# Substitutions in a minibinder against a DUF2283 protein

The target is the DUF2283 domain-containing protein of Corynebacterium aquilae.

Target sequence: MSFHVTQNTELDVAYIQLNSNPIAQSREIGQTLIVDVDKFDQAVGVELLSLSHIPLPEDIEKLAHVNKNDVAQLKMGLQTIQRSSVSSGSPTNRSRVDATTQTPTLDPC

Starting binder: SNISLEEAIEILKALAELLRKNYEAFLEALKALAEKITEEEFEKAKDKAVEEDPGKESAYKRFFKIFKKIKKQ

Structure prediction before any mutation:
């Protein structure tokens, strides 16, 4: 499995790697969202350039093709990033108490 | 700057490969570059790298967005 979440709160960026397919193209959506896609236009990864406005999974699925097998991982990755950015506002989301990763990280060769 | 223009160009070219393999490694390499060159030197290196491979212009502009975040730290 090649699911991996990278987050850097100091730089206000995060990346959700959904699979290990080669990146063929990148789509910029607004100023803060980049979706990397493979040659079949299926999402490989999602880059967030702002942790203050984390998109809903549904918003990404409307704008890019997400393989059926990666949808749960996308949702988990976004939830992980949202909880780690901790907001004192009145968000509608609730934090989870357990670790959010259910997939191993792949080591680079 | 602490490195030559040619060295900066080679690092930019390598960043695209790092991004594909490991986003954390990509960020660390970009941070290291930001410690060594200015925004203006990045732009010069980007322009030369695009001359050699025009298909990479959007990737280098993407890297510049994060490079600027690092410089603001």
């Amino acid at each position: 499995m090649s699911f991996h979440v990278t987050q850097n709160t100091e730089l206000d960026v995060a990346y959700i790697q959904l699979n290990s397919n080669p990146i063929a193209q990148s789509r910029e959506i607004g100023q803060t969202l980049i979706v990397d896609v493979d040659k079949f236009d299926q999402a490989v990864g999602v880059e967030l350039l702002s942790l203050s406005h984390i998109p809903l999974p549904e918003d990404i699925e409307k704008l890019a093709h997400v393989n059926k097998n990666d949808v749960a991982q996308l949702k988990m990755g976004l939830q992980t990033i949202q909880r780690s950015s901790v907001s004192s506002g009145s968000p509608t989301n609730r934090s989870r108490v357990d670790a959010t990763t259910q997939t191993p990280t792949l080591d680079p060769c | 700057s602490n490195i030559s223009l040619e060295e900066a160009i080679e690092i930019l070219k390598a960043l695209a490969e790092l991004l594909r393999k490991n986003y954390e490694a990509f960020l660390e390499a970009l941070k290291a570059l930001a410690e060594k060159i200015t925004e203006e030197e990045f732009e010069k290196a980007k322009d030369k790298a695009v001359e050699e491979d025009p298909g990479k212009e959007s990737a280098y502009k993407r890297f510049f967005k994060i490079f600027k975040k690092i410089k603001k730290q």

All structures and binding effects described here are computed, and none is measured.

## L27A+Q73G

What happens when L27A+Q73G trims helix 2 and the binder's last residue?

Prediction: Binding is far less likely, by the model, so the starting design remains the parent, the best so far. Binder L27 grazes target T6, N8, L11 and V13, while Q73 hydrogen-bonds to target E10's backbone and touches L11. The candidate has no reliable pose, and neither substitution can be blamed alone.

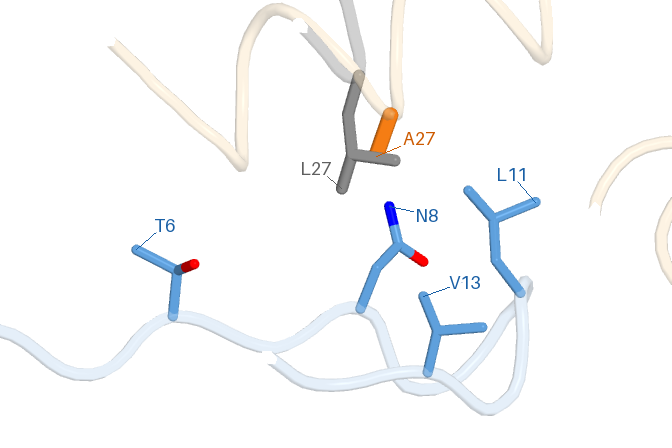
L27A near target T6, N8, L11 and V13, with the old side chain gray, the new one orange and target residues blue. In every panel, a dashed line is a polar contact in that particular model; only those that persist from model to model count as bonds in the text.

## L5E+I9V

Does L5E+I9V, adding charge and removing bulk in helix 1, matter?

Prediction: Predicted affinity is about the same, and the parent stays. Neither position holds a lasting target contact before or after, which probably explains the tolerance.

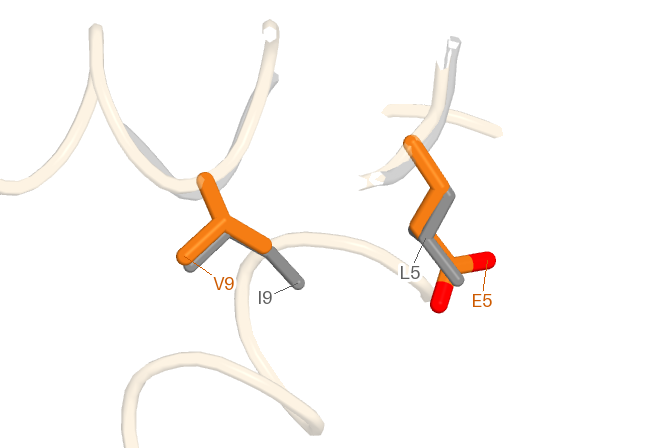
L5E+I9V, with no target residue close enough to draw.

## K56F

How does an aromatic ring in the binder's loop, K56F, fare?

Prediction: It is expected to hurt and is dropped. Neither lysine nor phenylalanine touches the target consistently, so the contacts leave this unexplained.

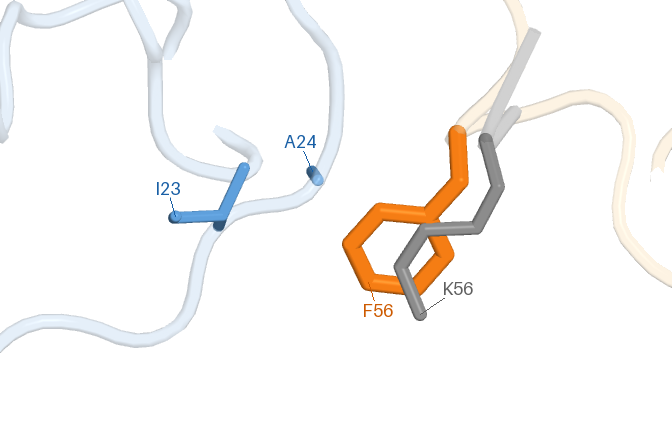
K56F near target I23 and A24, with the old binder laid onto the new pose.

## E24L+L27Y+K65I

What if E24L+L27Y+K65I removes two charges and adds a ring?

Prediction: Predicted affinity is much lower, so the parent stands. Binder position 24 loses target T6, position 65 trades a salt bridge with target E28 for packing against L49, and binder Y27 meets target L11. The pose shifts, and binder Y23 also leaves T6. The three effects cannot be separated.

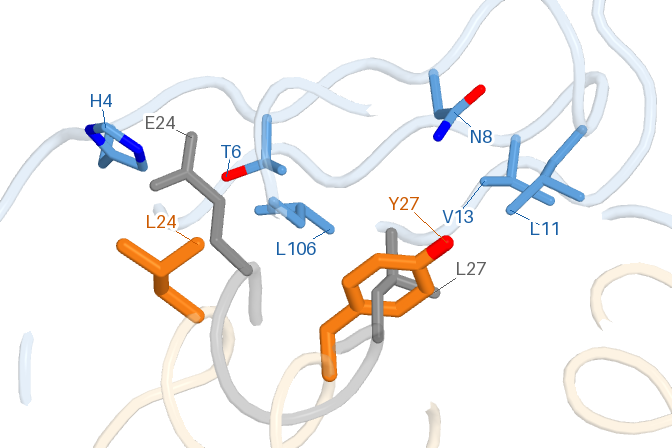
E24L+L27Y near target H4, T6, N8, L11 and V13.

## K61R+R62S+K69R

What comes of rearranging helix 4's basic residues with K61R+R62S+K69R?

Prediction: The predicted effect is positive, and this candidate becomes the parent. Binder R61 gains a salt bridge with target E28. Serine 62 gives up arginine's bridges to target D36 and E47, but hydrogen-bonds to E47 and touches L49. Binder R69 bonds to the target backbone at D12 as well as L11 and L49.

The pose shifts, adding a backbone hydrogen bond between binder G55 and target S26. The smaller serine may permit this seating, though no substitution earns the credit alone.

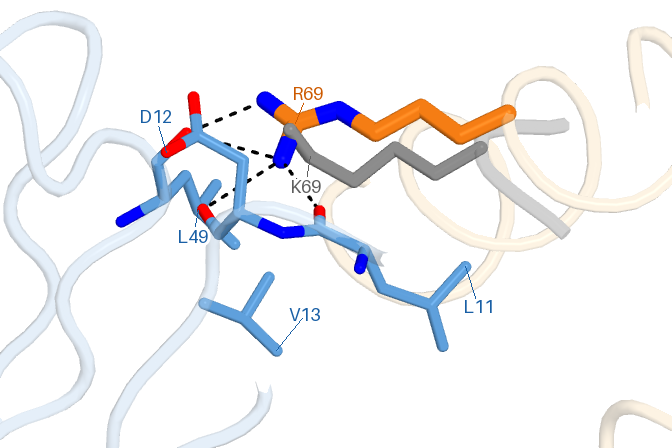
K69R near target L11, D12, V13 and L49.

## L27Y

What does L27Y do on its own?

Prediction: It is expected to hurt badly and is discarded. Tyrosine keeps leucine's contacts with target N8 and V13 and adds L11, but binder Y23 loses target Y15 and E47. The larger ring seems to gain its contact at a neighbor's expense.

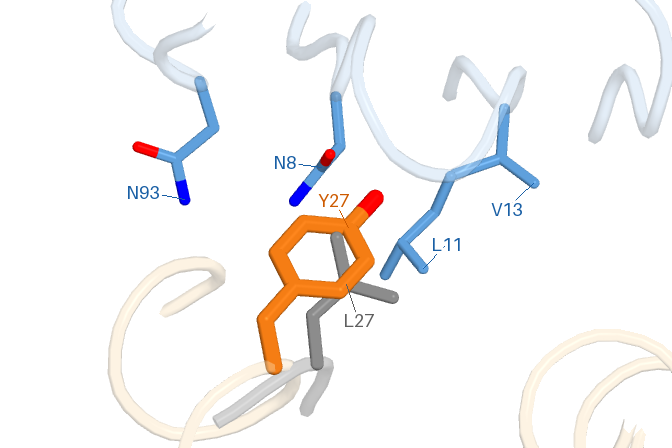
L27Y beside target N8, L11 and V13.

## R69I

How does a branched hydrophobic residue in helix 4, R69I, compare?

Prediction: By the model, this candidate is far less likely to bind, so R69 stays. Isoleucine rests against target L49, but its side chain cannot donate arginine's hydrogen bonds to the backbone of L11, D12 and L49. Losing them is the likely cost.

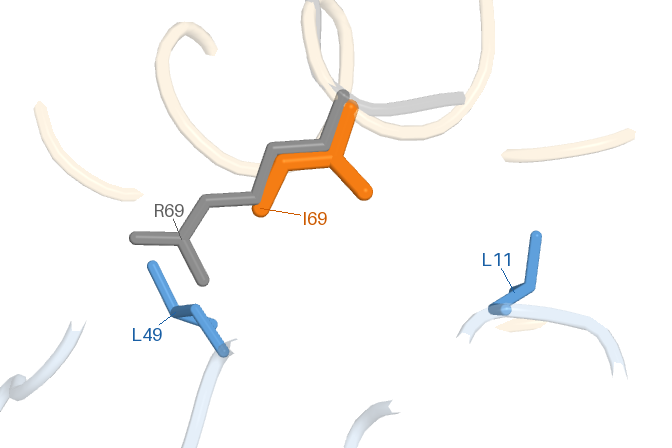
R69I near target L11 and L49, with the old binder laid onto the new pose.

## R20A

What follows when R20A shortens a side chain in helix 1?

Prediction: Predicted affinity is higher, and R20A is carried forward. The salt bridge to target D36 disappears, but alanine keeps target I23, adds Y15 and makes a backbone hydrogen bond to Q17. Binder S58 gains target I34, while binder Y23 loses target E47. A closer fit may outweigh the lost polar contacts.

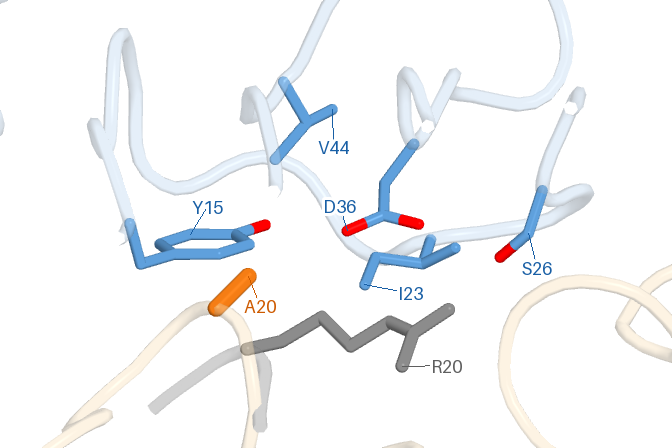
R20A near target Y15, I23, S26 and D36.

## K56M+S58L+R69Y

What does the more hydrophobic surface of K56M+S58L+R69Y bring?

Prediction: The predicted effect is strongly negative, and the parent is retained. Binder M56 adds target A24, but L58 loses serine's hydrogen bond to target E28's backbone. Binder Y69 touches target L11 without arginine's backbone bonds. This echoes R69I, although any of the three could contribute.

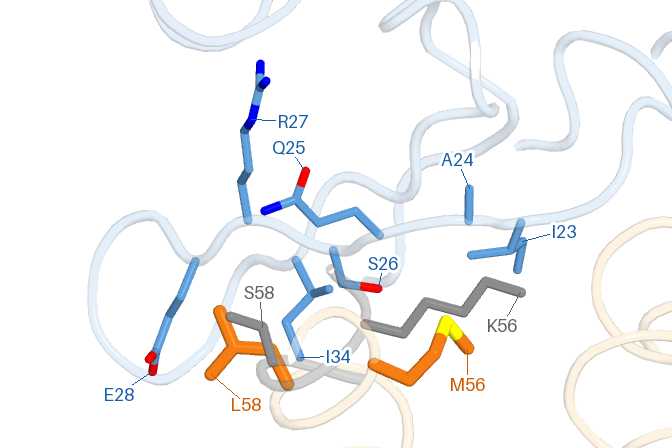
K56M+S58L along target I23 to E28 and I34.

## K21Q+S62L

How does the binder respond to K21Q+S62L in helices 1 and 4?

Prediction: Predicted affinity is much lower, and neither is kept. Binder position 21 loses only a faint touch on target Q17. Leucine 62 lies against target I34, E47 and L49 but forfeits serine's hydrogen bond to E47. Covering a carboxylate with hydrocarbon is a plausible penalty.

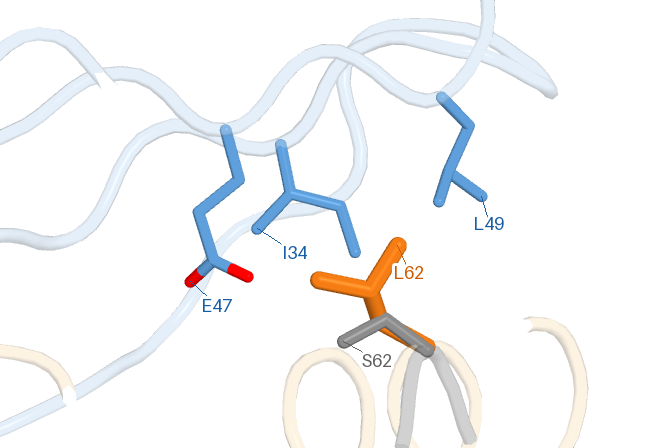
S62L beside target I34, E47 and L49.

## Y23I

What if Y23I replaces the ring in helix 2 with a branched chain?

Prediction: Binding becomes far less likely, by the model, so Y23 stays. Isoleucine still meets target T6 and Y15 but misses V13. Tyrosine's broad ring probably spans these strand residues better.

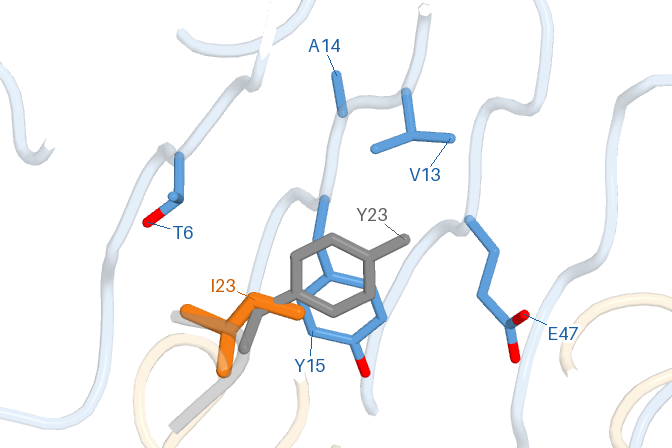
Y23I near target T6, V13, Y15 and E47.

## G55L

Does giving a loop glycine a side chain, G55L, change anything?

Prediction: The predicted effect is neutral, and the parent keeps glycine. Leucine adds contact with target Q25, while the bond to target S26 survives. That bond joins two backbones, which may explain why the side chain matters little.

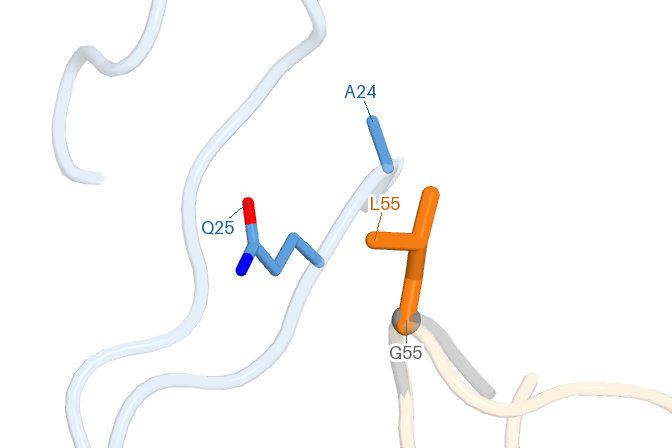
G55L beside target A24 and Q25.

## A59T+S62W

What results from enlarging two helix 4 residues with A59T+S62W?

Prediction: The pair is expected to hurt greatly and is set aside. Binder T59 hydrogen-bonds to target S26, and W62 reaches target E28, Q31, I34 and L49. However, position 62's bond to target E47 goes, as does binder S58's bond to target E28's backbone. The added packing apparently cannot compensate.

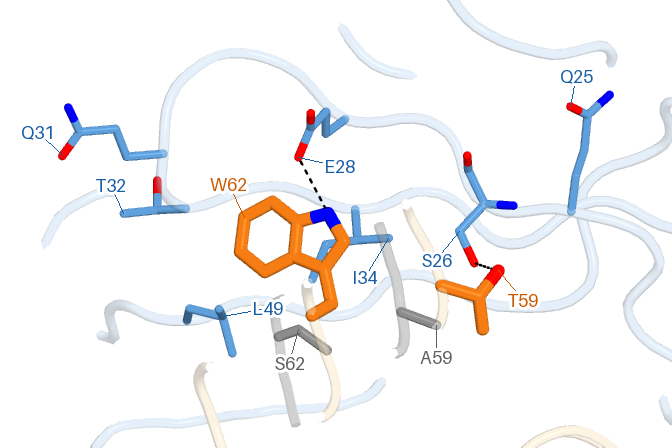
A59T+S62W near target S26, E28, Q31, I34 and L49.

## K56E

How does reversing a loop charge with K56E play out?

Prediction: Predicted affinity is far lower, and the parent is unchanged. Glutamate exchanges lysine's contact with target I23 for a hydrogen bond to S26, and binder S58 loses target I34. Negative charge may suit this face poorly, since the target presents E28, D36 and E47.

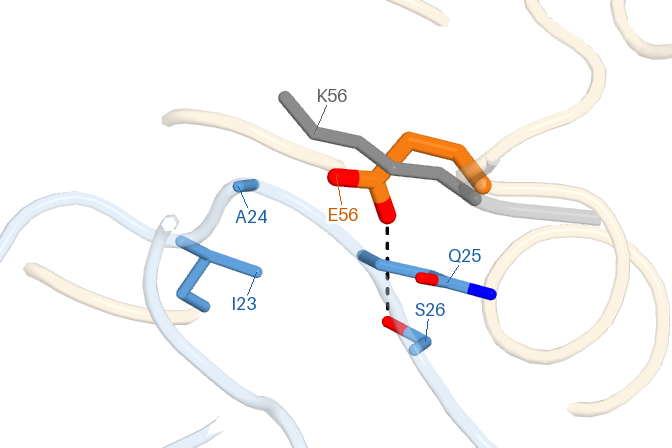
K56E near target I23, A24, Q25 and S26.

## L19R+K56R

What do two arginines, L19R+K56R, do in helix 1 and the loop?

Prediction: They are expected to help, and both enter the parent. Binder L19 touches only target Y15, whereas R19 also hydrogen-bonds to S26 and forms salt bridges with D36 and E47. Binder R56 keeps target I23 and adds Q25 and a bond to S26, while binder Y23 regains target E47. Pairing with the acids is a likely benefit, but neither substitution is tested alone.

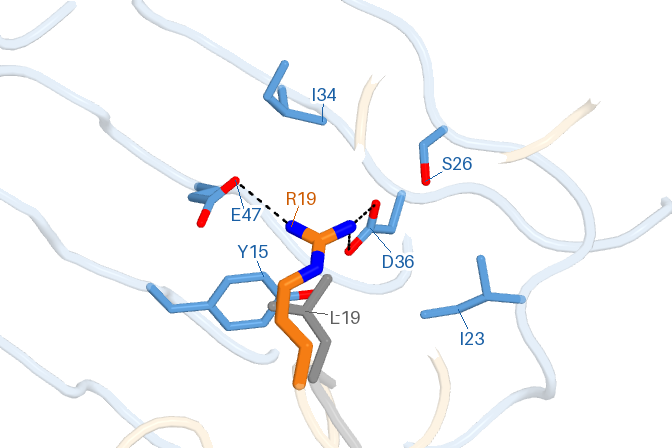
L19R near target Y15, S26, D36 and E47.

## R19H+R56V+I66L

What if R19H+R56V+I66L replaces both arginines and reshapes a helix 4 residue?

Prediction: Predicted affinity is roughly unchanged, so the parent stays. Binder H19 keeps target Y15 and hydrogen-bonds to D36, V56 retains target Q25, and L66 covers target V13 and L49 as isoleucine does. Histidine may partly stand in for arginine, though the contacts do not fully explain why losing salt bridges costs so little.

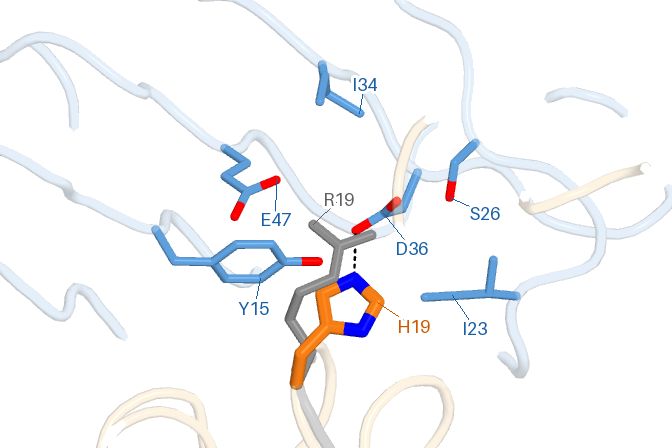
R19H near target Y15, S26, D36 and E47.

## K21D

Does a charge reversal in helix 1, K21D, register?

Prediction: The candidate is about as likely to bind, by the model, and is not adopted. Both side chains merely brush target Q17, so this position is probably too peripheral for its charge to count.

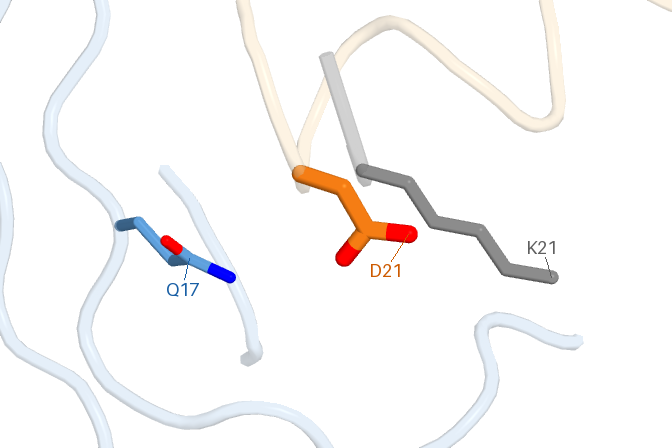
K21D beside target Q17.

## A20S+R56Y

How do a small hydroxyl and a loop ring, A20S+R56Y, perform together?

Prediction: Little change is expected, and the parent holds. Binder S20 keeps target Y15 and adds I23 but loses the bond to Q17. Binder Y56 gives up target Q25 and S26, staying on I23 and bonding to its backbone. These exchanges may roughly cancel.

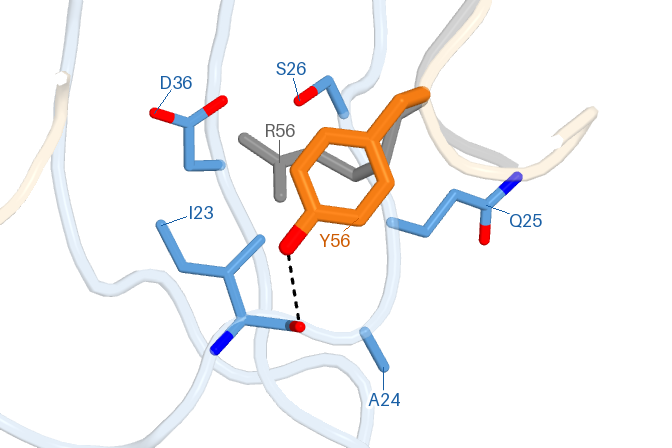
R56Y near target I23, A24, Q25 and S26.

## What the target wants from a binder

The best design overall carries L19R+R20A+K56R+K61R+R62S+K69R. Its predicted affinity is far higher than the starting design's, and its interface is modelled with confidence.

Final binder: SNISLEEAIEILKALAELRAKNYEAFLEALKALAEKITEEEFEKAKDKAVEEDPGRESAYRSFFKIFKRIKKQ

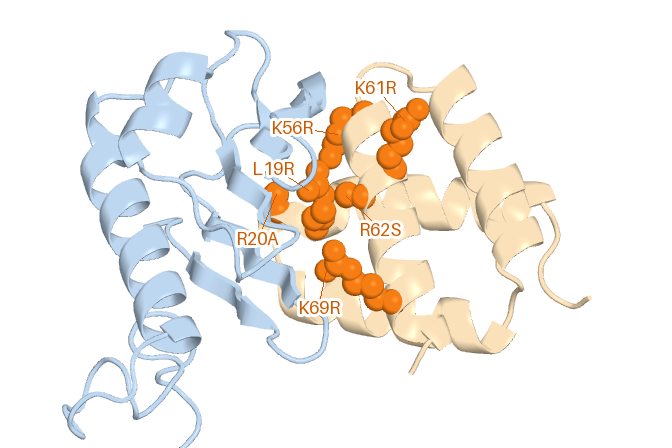
The final complex, with the target pale blue, the binder pale orange and side chains that differ from the start as orange spheres.

The predictions favor hydrogen bonds to the target's backbone: binder R69 to target L11, D12 and L49, binder S58 to target E28, and the binder's backbone at 55 to target S26. For the target's acidic D36 and E47, they favor hydrogen-bond donors, with arginine or perhaps histidine at binder position 19 and a small serine at 62.

Along the target's strands, they favor tyrosine at binder position 23, leucine at 27 and a small residue at 20, with isoleucine or leucine at 66 covering target V13 and L49. Binder positions 5, 9 and 21 appear tolerant, and 56 accepts valine or tyrosine in place of arginine in the combinations tried.

The predictions argue against tyrosine at binder position 27, isoleucine at 23 or 69, and glutamate or phenylalanine at 56. Bulky hydrophobic residues at 58 and 62 also look unfavorable, though they appear only alongside other substitutions. At those two sites, extra packing seems a poor trade for a well-placed hydrogen bond.